User: The target is a dinitrogenase iron-molybdenum cofactor biosynthesis protein from Thermodesulfobacteriota: MATGPDAADPGIAHFPTPRRYTMRIAIASTDGKSVNEHFGRTLQFWIYDLGPDGVRFVAARPVTPLSTGDPHHPFDEGRFAGIAEAIEDCRRVYCARIGDRPAAELAARGIEVVVQPGPLPAAP

The starting binder is an antibody Fv: VH: EVQLVESGGGLVQPGGSLRLSCAASGFTVSSNGMTWVRQAPGKGLEWVSYILNNVNVTYYADSVKGRFTISRDNSKNTLYLQMNSLRAEDTAVYYCARIQIIGFFIFFDVWGQGTLVTVSS VL: DIQMTQSPSSLSASVGDRVTITCQASQDIDGFLNWYQQKPGKAPKLLIYDATRLQTGVPSRFSGSGSGTDFTFTISSLQPEDIATYYCQQTFKLPYTFGQGTKVEIK

Predicted complex (target, then binder):
């Protein structure tokens, strides 16, 4: 879980080991606390930086959902392109569910898909 | 209780093909990502391939890309590895494994006993 | 690809000894590191995931530590049944690479 320390940040002394973030991830989520959305239906992706010291919230990035609710609508290349741009800096995307075509398109772009609904791990 | 059992290994000539099977029990093969890992005689472990849970999206090691195909048949609860254009360096014990995810972390929690593939003239 | 280098390649120790194995990643992998035990002629068995977390049913004498690039696996008191080869594995980035293994034997 990421918090937003900007308003409450007490400032940083010169001793602390610098934070390092090694992986940026996107999460299909309603609340940023759990992986609970279908990739194609989520209204936003929650972006986190993972590092040895924990998880840092980066942004919530709104998207036009890939799914229109029309079962006969073909794969929307334009909507997918918008989603892909919103998560292009992420190595991995976590979602509760995903369709075959979007998953293949993400893989082709070098974005690893992880399908695992559930809460985000708590910080130690 | 949860088990994976590989079969289909054997002796094959270079350029030949084999299809490995991995029968799952105690869980539904589509509910988890599944993977193949191989081990050449006297050597370490090498990841080969991964298929996502509930979708037919696959990833491969560069050494097998274009020659091997991972797939599953949900009606038989079985994972497969189709190996084509076999080479001597493909000689190994092939393990299937179940991918488990907790939080952000990925690991292989259940392994089969392995099946030996020997590629030799 | 991320290279995983284990040290030592092999070791011999007495029953009751503390055994330490290290694993170094060629780049920062956060805590995306697993440890597996493989006894002769058997399949690998997961011991530790997420660098430090003990899999259910694994004896508490096994532990892991580290983050970033440098990881350590420890057997606090070596037992005869711990004769095996131990492998680290990163799952930070495909392909999920393993270390070359560390063979542990009893003196």
């Amino acid at each position: 879980m990421a918090t937003g320390p900007d308003a409450a940040d007490p400032g940083i002394a010169h001793f602390p080991t610098p934070r390092r973030y090694t992986m940026r991830i996107a999460i299909a989520s309603t609340d940023g606390k759990s992986v609970n959305e279908h990739f194609g239906r989520t209204l936003q992706f929650w972006i986190y930086d993972l590092g040895p010291d924990g998880v840092r919230f980066v942004a919530a990035r709104p998207v036009t959902p890939l799914s229109t609710g029309d079962p006969h609508h073909p794969f929307d290349e334009g909507r997918f392109a918008g989603i892909a741009e919103a998560i292009e800096d992420c190595r991995r995307v976590y979602c509760a569910r995903i369709g075959d075509r979007p998953a293949a398109e993400l893989a082709a772009r070098g974005i690893e898909v992880v399908v695992q609904p559930g809460p985000l791990p708590a910080a130690p | 209780e949860v088990q994976l059992v590989e079969s289909g290994g054997g002796l094959v000539q270079p350029g030949g093909s084999l299809r490995l099977s991995c029968a799952a029990s105690g869980f539904t093969v589509s509910s988890n990502g599944m993977t193949w890992v191989r081990q050449a005689p006297g050597k370490g472990l090498e990841w080969v391939s991964y298929i996502l849970n509930n979708v037919n999206v696959t990833y491969y090691a560069d050494s097998v890309k274009g020659r091997f195909t991972i797939s599953r048949d949900n009606s038989k609860n079985t994972l497969y590895l189709q190996m084509n254009s076999l080479r001597a360096e493909d000689t190994a014990v092939y393990y299937c494994a179940r991918i488990q995810i907790i939080g952000f972390f990925i690991f292989f929690d259940v392994w089969g006993q392995g099946t030996l593939v020997t590629v030799s003239s | 690809d991320i290279q995983m280098t284990q040290s030592p390649s092999s070791l011999s120790a007495s029953v009751g000894d503390r055994v330490t194995i290290t694993c170094q990643a060629s780049q920062d992998i956060d805590g995306f590191l697993n440890w597996y035990q493989q006894k002769p002629g058997k399949a690998p068995k997961l011991l530790i995931y997420d660098a430090t977390r003990l899999q259910t049913g694994v004896p508490s004498r096994f532990s892991g530590s580290g983050s970033g690039t440098d990881f350590t696996f420890t057997i606090s008191s070596l037992q005869p049944e711990d004769i095996a080869t131990y492998y680290c594995q990163q799952t930070f980035k495909l392909p999920y690479t393993f270390g070359q293994g560390t063979k542990v034997e009893i003196k």

How does it sit?

Advisor: With each chain numbered sequentially, heavy-chain F104 lies among target I25, L50, V55 and Y94. The second heavy-chain binding loop meets the target helix around A103 and strand around V113, while the light chain covers target M23, G51, R92 and E112. All structures and binding outcomes here come from computation, not experiment.

User: What happens with light-chain D to W at position 30 and T to S at position 52?

Advisor: Light-chain D30 hydrogen-bonds to the backbone of target G51, while light-chain T52 has no stable contact. Predicted affinity is much higher, and this mutant becomes the reference for further substitutions. The tryptophan keeps the bond and adds target T22, L50, G54 and V55; the serine makes no lasting contact. Burying the broad ring probably helps, though neither substitution is tested alone.

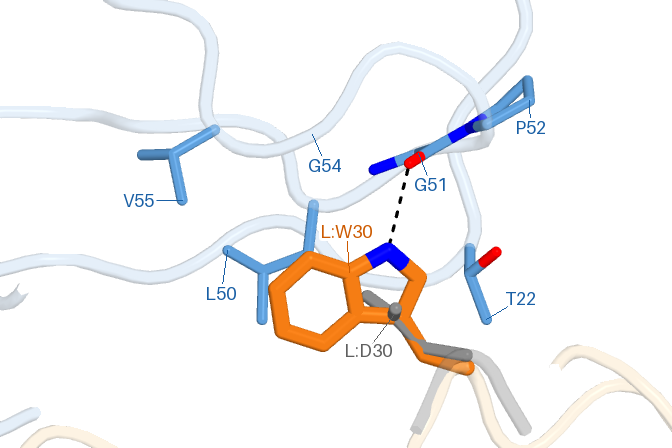
Light-chain D to W at position 30 near target L50, G51 and V55, with the old side chain gray, the new orange and the target blue. Dashes in these pictures mark polar contacts in a single prediction; the text counts only contacts that most of the models share.

User: And light-chain G to L at position 31 with F to W at position 92?

Advisor: The glycine has no steady partner; the phenylalanine touches target T22, M23 and R91 and makes a backbone hydrogen bond to R92. The modelled interface improves, so both substitutions carry forward. The tryptophan adds target L50 and a backbone bond to R91, while the leucine finds no consistent contact. The larger ring may fill this surface better, but its share is uncertain.

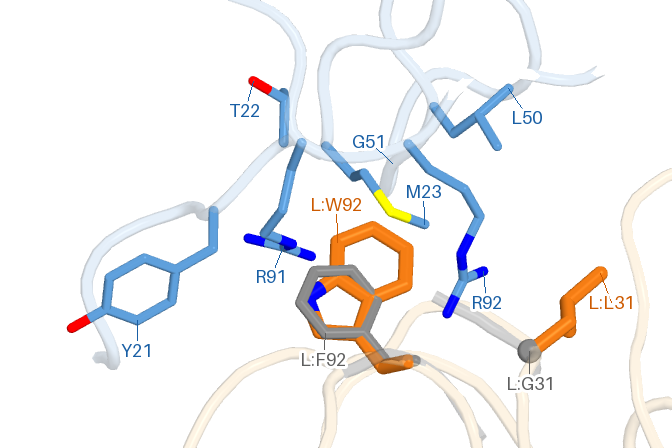
Light-chain F to W at position 92 and G to L at position 31 near target M23, L50 and R91, with the old binder overlaid on the new pose.

User: What about heavy-chain L to A at position 52 and V to A at position 57?

Advisor: The leucine rests on target V113, the valine on target A103 and A104. Computed binding goes up, making this mutant the reference. The pose shifts: heavy-chain A52 only grazes target V113, heavy-chain A57 meets target A103 and V113, and heavy-chain Y59 gains a bond to the backbone of target I111. Smaller side chains may let the loop settle better, despite some lost contacts.

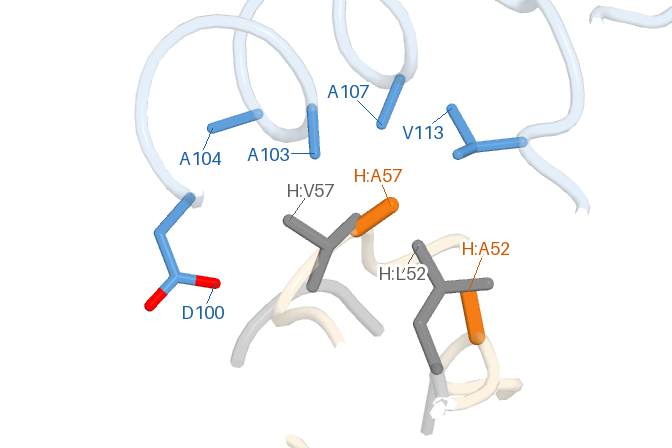
Heavy-chain L to A at position 52 and V to A at position 57, beside target A103, A104 and V113.

User: How about heavy-chain Y to F at position 50 with F to L at position 104?

Advisor: The tyrosine brushes target E112 and V113; the phenylalanine nestles among target I25, L50, V55, Y94 and P121 through A123. The predicted loss is large. Position 50 loses its hold, and the leucine's packing shrinks to target L50 and A123. An underfilled hydrophobic pocket is a likely cause, though both substitutions may contribute.

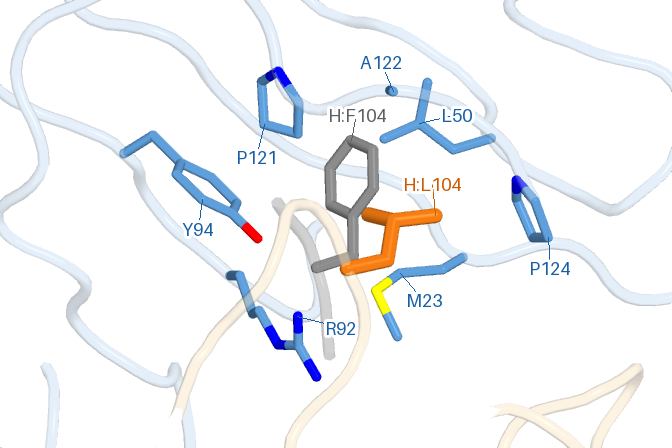
Heavy-chain F to L at position 104, with target L50, Y94 and P121.

User: And heavy-chain F to D at position 104?

Advisor: This replaces the same ring between target L50 and Y94. Predicted affinity is far lower, and no reliable pose emerges. A short, charged side chain presumably cannot repay the cost of shedding water in such nonpolar surroundings.

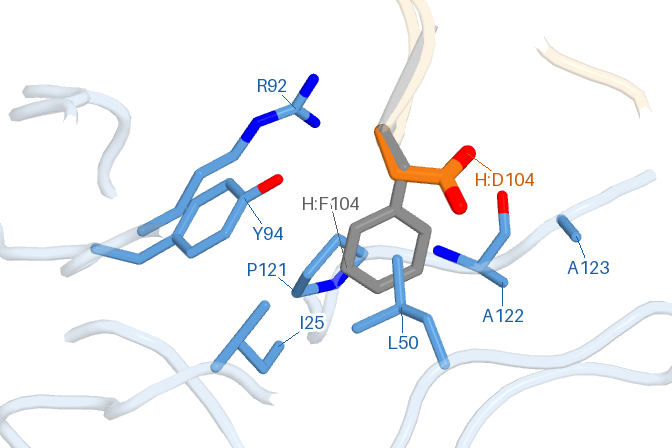
Heavy-chain F to D at position 104, with target I25, L50 and Y94.

User: What does heavy-chain Y to Q at position 59 do?

Advisor: The tyrosine lies against target A107, I111 and E112, bonding to the backbones of I111 and V113. The substitution is predicted to weaken binding. Glutamine touches only target A107 and bonds to its backbone, suggesting that it cannot bridge helix and strand as tyrosine does.

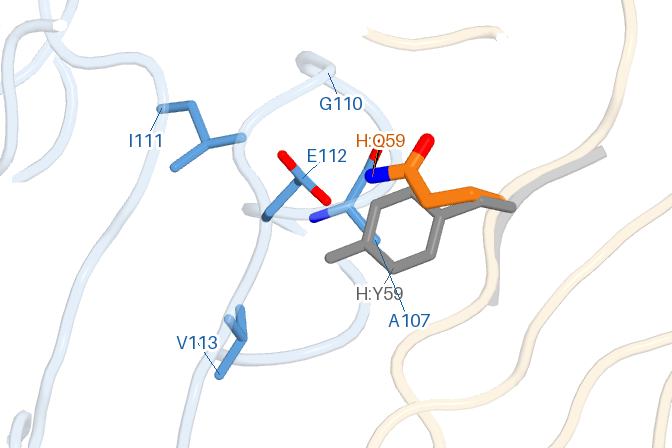
Heavy-chain Y to Q at position 59, beside target A107, I111 and V113.

User: What of heavy-chain V to I at position 55 with light-chain T to S at position 91?

Advisor: The valine contacts target I98 and A103, and the threonine skims target R92. Computed binding goes down. The serine still skims that arginine, and the isoleucine reaches target D100, but heavy-chain N56 loses its backbone bond to that aspartate. Extra bulk may disturb the loop, although the serine could also matter.

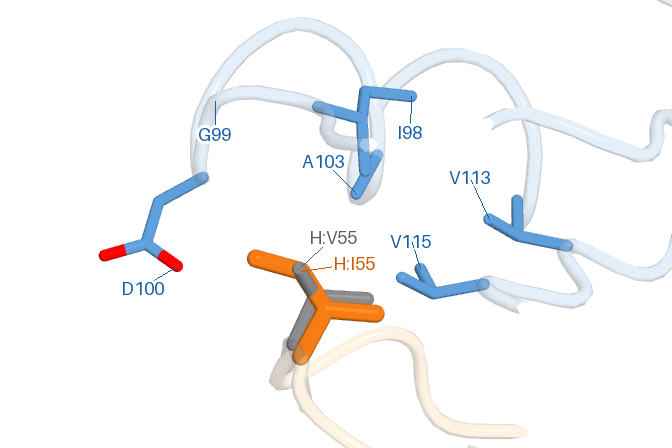
Heavy-chain V to I at position 55, near target I98, D100 and A103.

User: And heavy-chain Y to R at position 59 with G to Q at position 103?

Advisor: The tyrosine spans target A107 and V113, and the glycine's backbone bonds to target Y94. The modelled interface deteriorates sharply, leaving no trustworthy pose. Losing the ring or crowding the loop at the glycine could each be responsible.

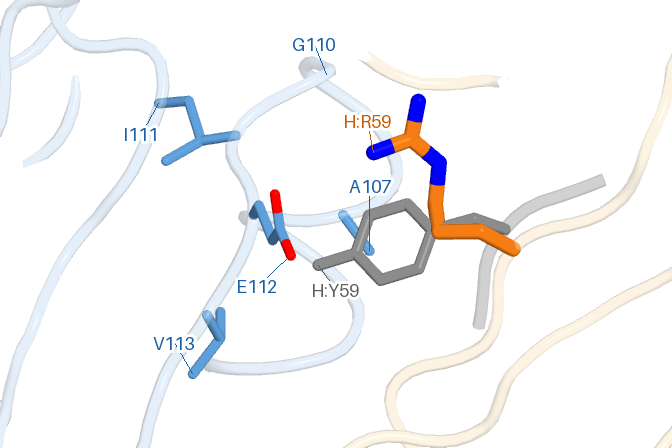
Heavy-chain Y to R at position 59, with target A107, I111 and E112.

User: How does heavy-chain N to R at position 53 fare with light-chain L to F at position 94?

Advisor: The asparagine bonds to the backbone of target V115, and the leucine touches target E112. Predicted affinity is essentially unchanged, so the reference stays. Both interactions persist and the arginine adds a bond to target Q116, but the third heavy-chain loop loses contacts with target Y94, V114 and A122. These changes may cancel.

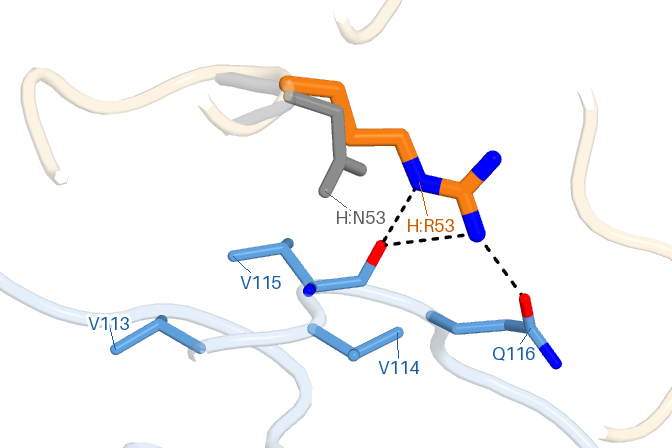
Heavy-chain N to R at position 53, beside target V115 and Q116.

User: What about light-chain L to D at position 31 and L to I at position 94?

Advisor: In the current reference, these leucines touch target P124 and E112, respectively. Computed binding goes down steeply. The isoleucine keeps its partner, but the aspartate hardly reaches the proline, and other light-chain contacts with target Y21, R91 and P124 vanish. Charge beside a nonpolar ring may loosen this edge, though the isoleucine's effect is not separated.

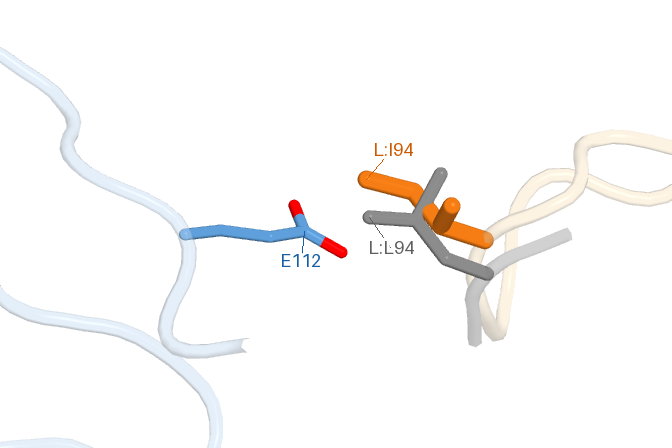
Light-chain L to I at position 94, next to target E112.

User: And heavy-chain I to F at position 106?

Advisor: The isoleucine only grazes target R92 and E112. There is a predicted gain, and this mutant becomes the reference. The phenylalanine presses against target R92 and V114, and heavy-chain Y50 gains a hydrogen bond to target E112. The longer ring probably fills a gap, outweighing a few contacts lost along its loop.

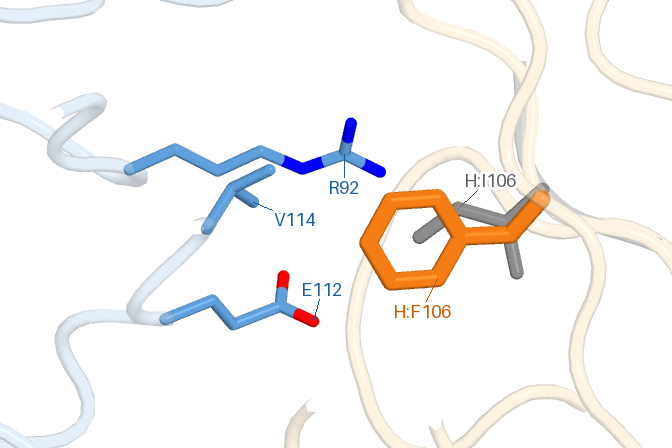
Heavy-chain I to F at position 106, among target R92, E112 and V114.

User: What follows from light-chain K to T at position 93?

Advisor: The lysine lies along target R91. Computed binding holds about level, and the reference is retained. Threonine scarcely reaches that arginine, while the heavy chain picks up target Q116 and L120. The lysine's contact seems either minor or compensated.

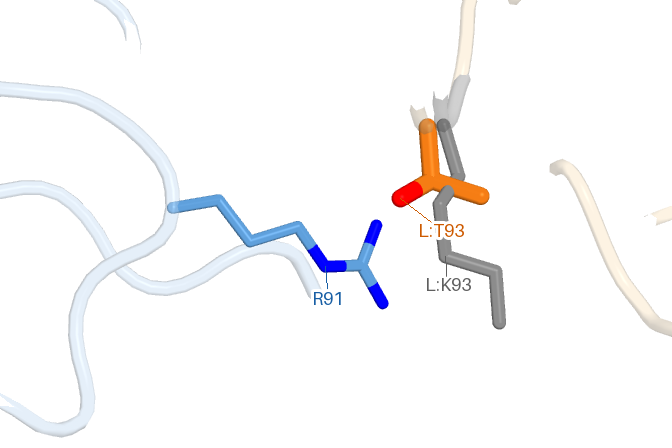
Light-chain K to T at position 93, beside target R91.

User: And heavy-chain Y to F at position 50 alone?

Advisor: The tyrosine now touches and hydrogen-bonds to target E112. Predicted affinity is lower. Phenylalanine keeps no stable contact, and since it lacks only the hydroxyl, that group probably secures the interaction with the glutamate.

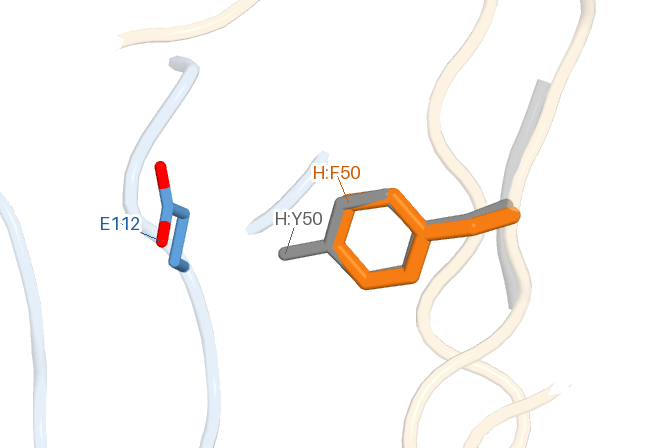
Heavy-chain Y to F at position 50, near target E112.

User: What about heavy-chain V to W at position 55?

Advisor: The valine sits against target I98 and A103. The modelled interface deteriorates. Tryptophan spreads over target R97, I98, G99 and V115, but heavy-chain N54 loses target V115, and heavy-chain N56 loses its backbone bond to target D100. As with isoleucine here, added bulk appears to displace its neighbours.

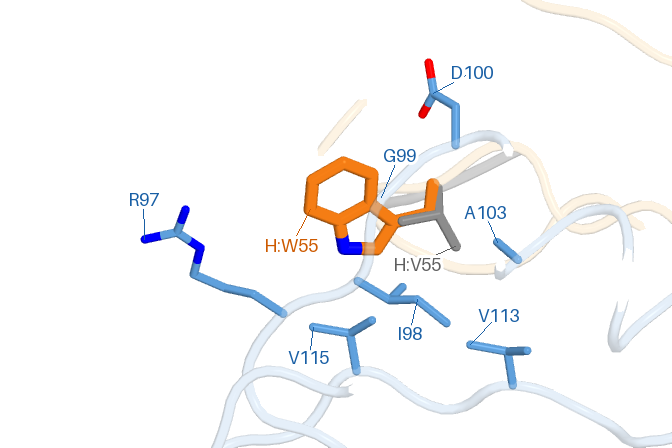
Heavy-chain V to W at position 55, with target R97, I98, D100 and V115.

User: And heavy-chain Y to F at position 50 with light-chain T to L at position 91?

Advisor: The tyrosine bonds to target E112, and the threonine brushes target R92. The pair is predicted to weaken binding. The phenylalanine again loses the glutamate, and the leucine's contact remains marginal, so it apparently cannot make up for the missing hydroxyl.

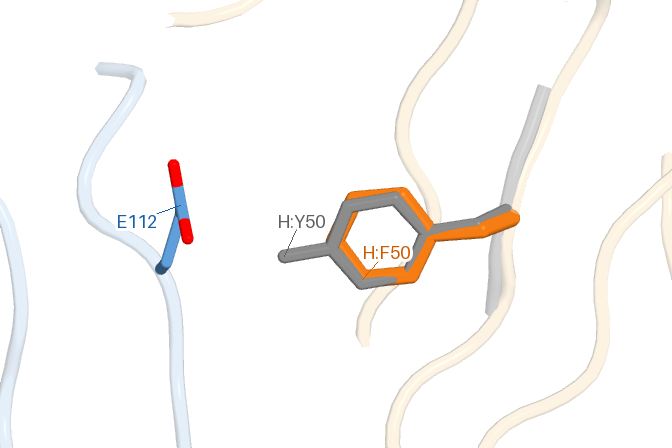
Heavy-chain Y to F at position 50, beside target E112.

User: Which design comes out best, and what does this target want?

Advisor: The best is the reference that gained heavy-chain F106: VH: EVQLVESGGGLVQPGGSLRLSCAASGFTVSSNGMTWVRQAPGKGLEWVSYIANNVNATYYADSVKGRFTISRDNSKNTLYLQMNSLRAEDTAVYYCARIQIIGFFFFFDVWGQGTLVTVSS VL: DIQMTQSPSSLSASVGDRVTITCQASQDIWLFLNWYQQKPGKAPKLLIYDASRLQTGVPSRFSGSGSGTDFTFTISSLQPEDIATYYCQQTWKLPYTFGQGTKVEIK

It also carries heavy-chain A52 and A57 and light-chain W30, L31, S52 and W92. Its predicted affinity is much higher than the starting design's, and its interface is modelled with confidence.

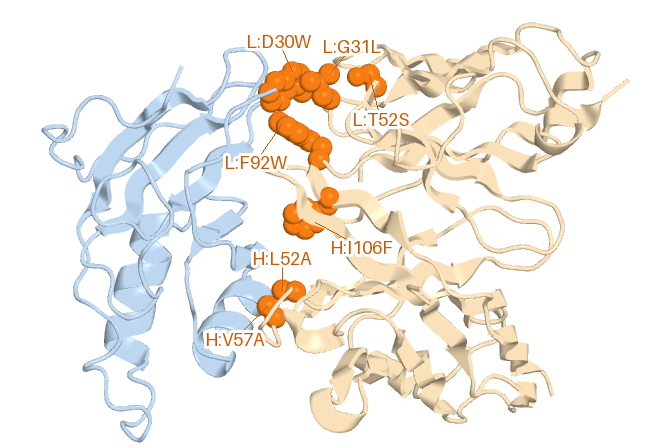
The whole final complex, with the target pale blue, the binder pale orange and side chains that differ from the start as orange spheres.

The predictions favor aromatic anchors: heavy-chain F104 among target I25, L50 and Y94, heavy-chain F106 against target R92 and V114, and tyrosines at heavy-chain 50 and 59, bonding to target E112 and the nearby backbone. On the evidence of paired substitutions, they also favor light-chain tryptophans at 30 and 92, a nonpolar light-chain 31 beside target P124, and small residues at heavy-chain 52 and 57. They disfavor a smaller or charged residue at heavy-chain 104, replacing either of those tyrosines, and more bulk than valine at heavy-chain 55.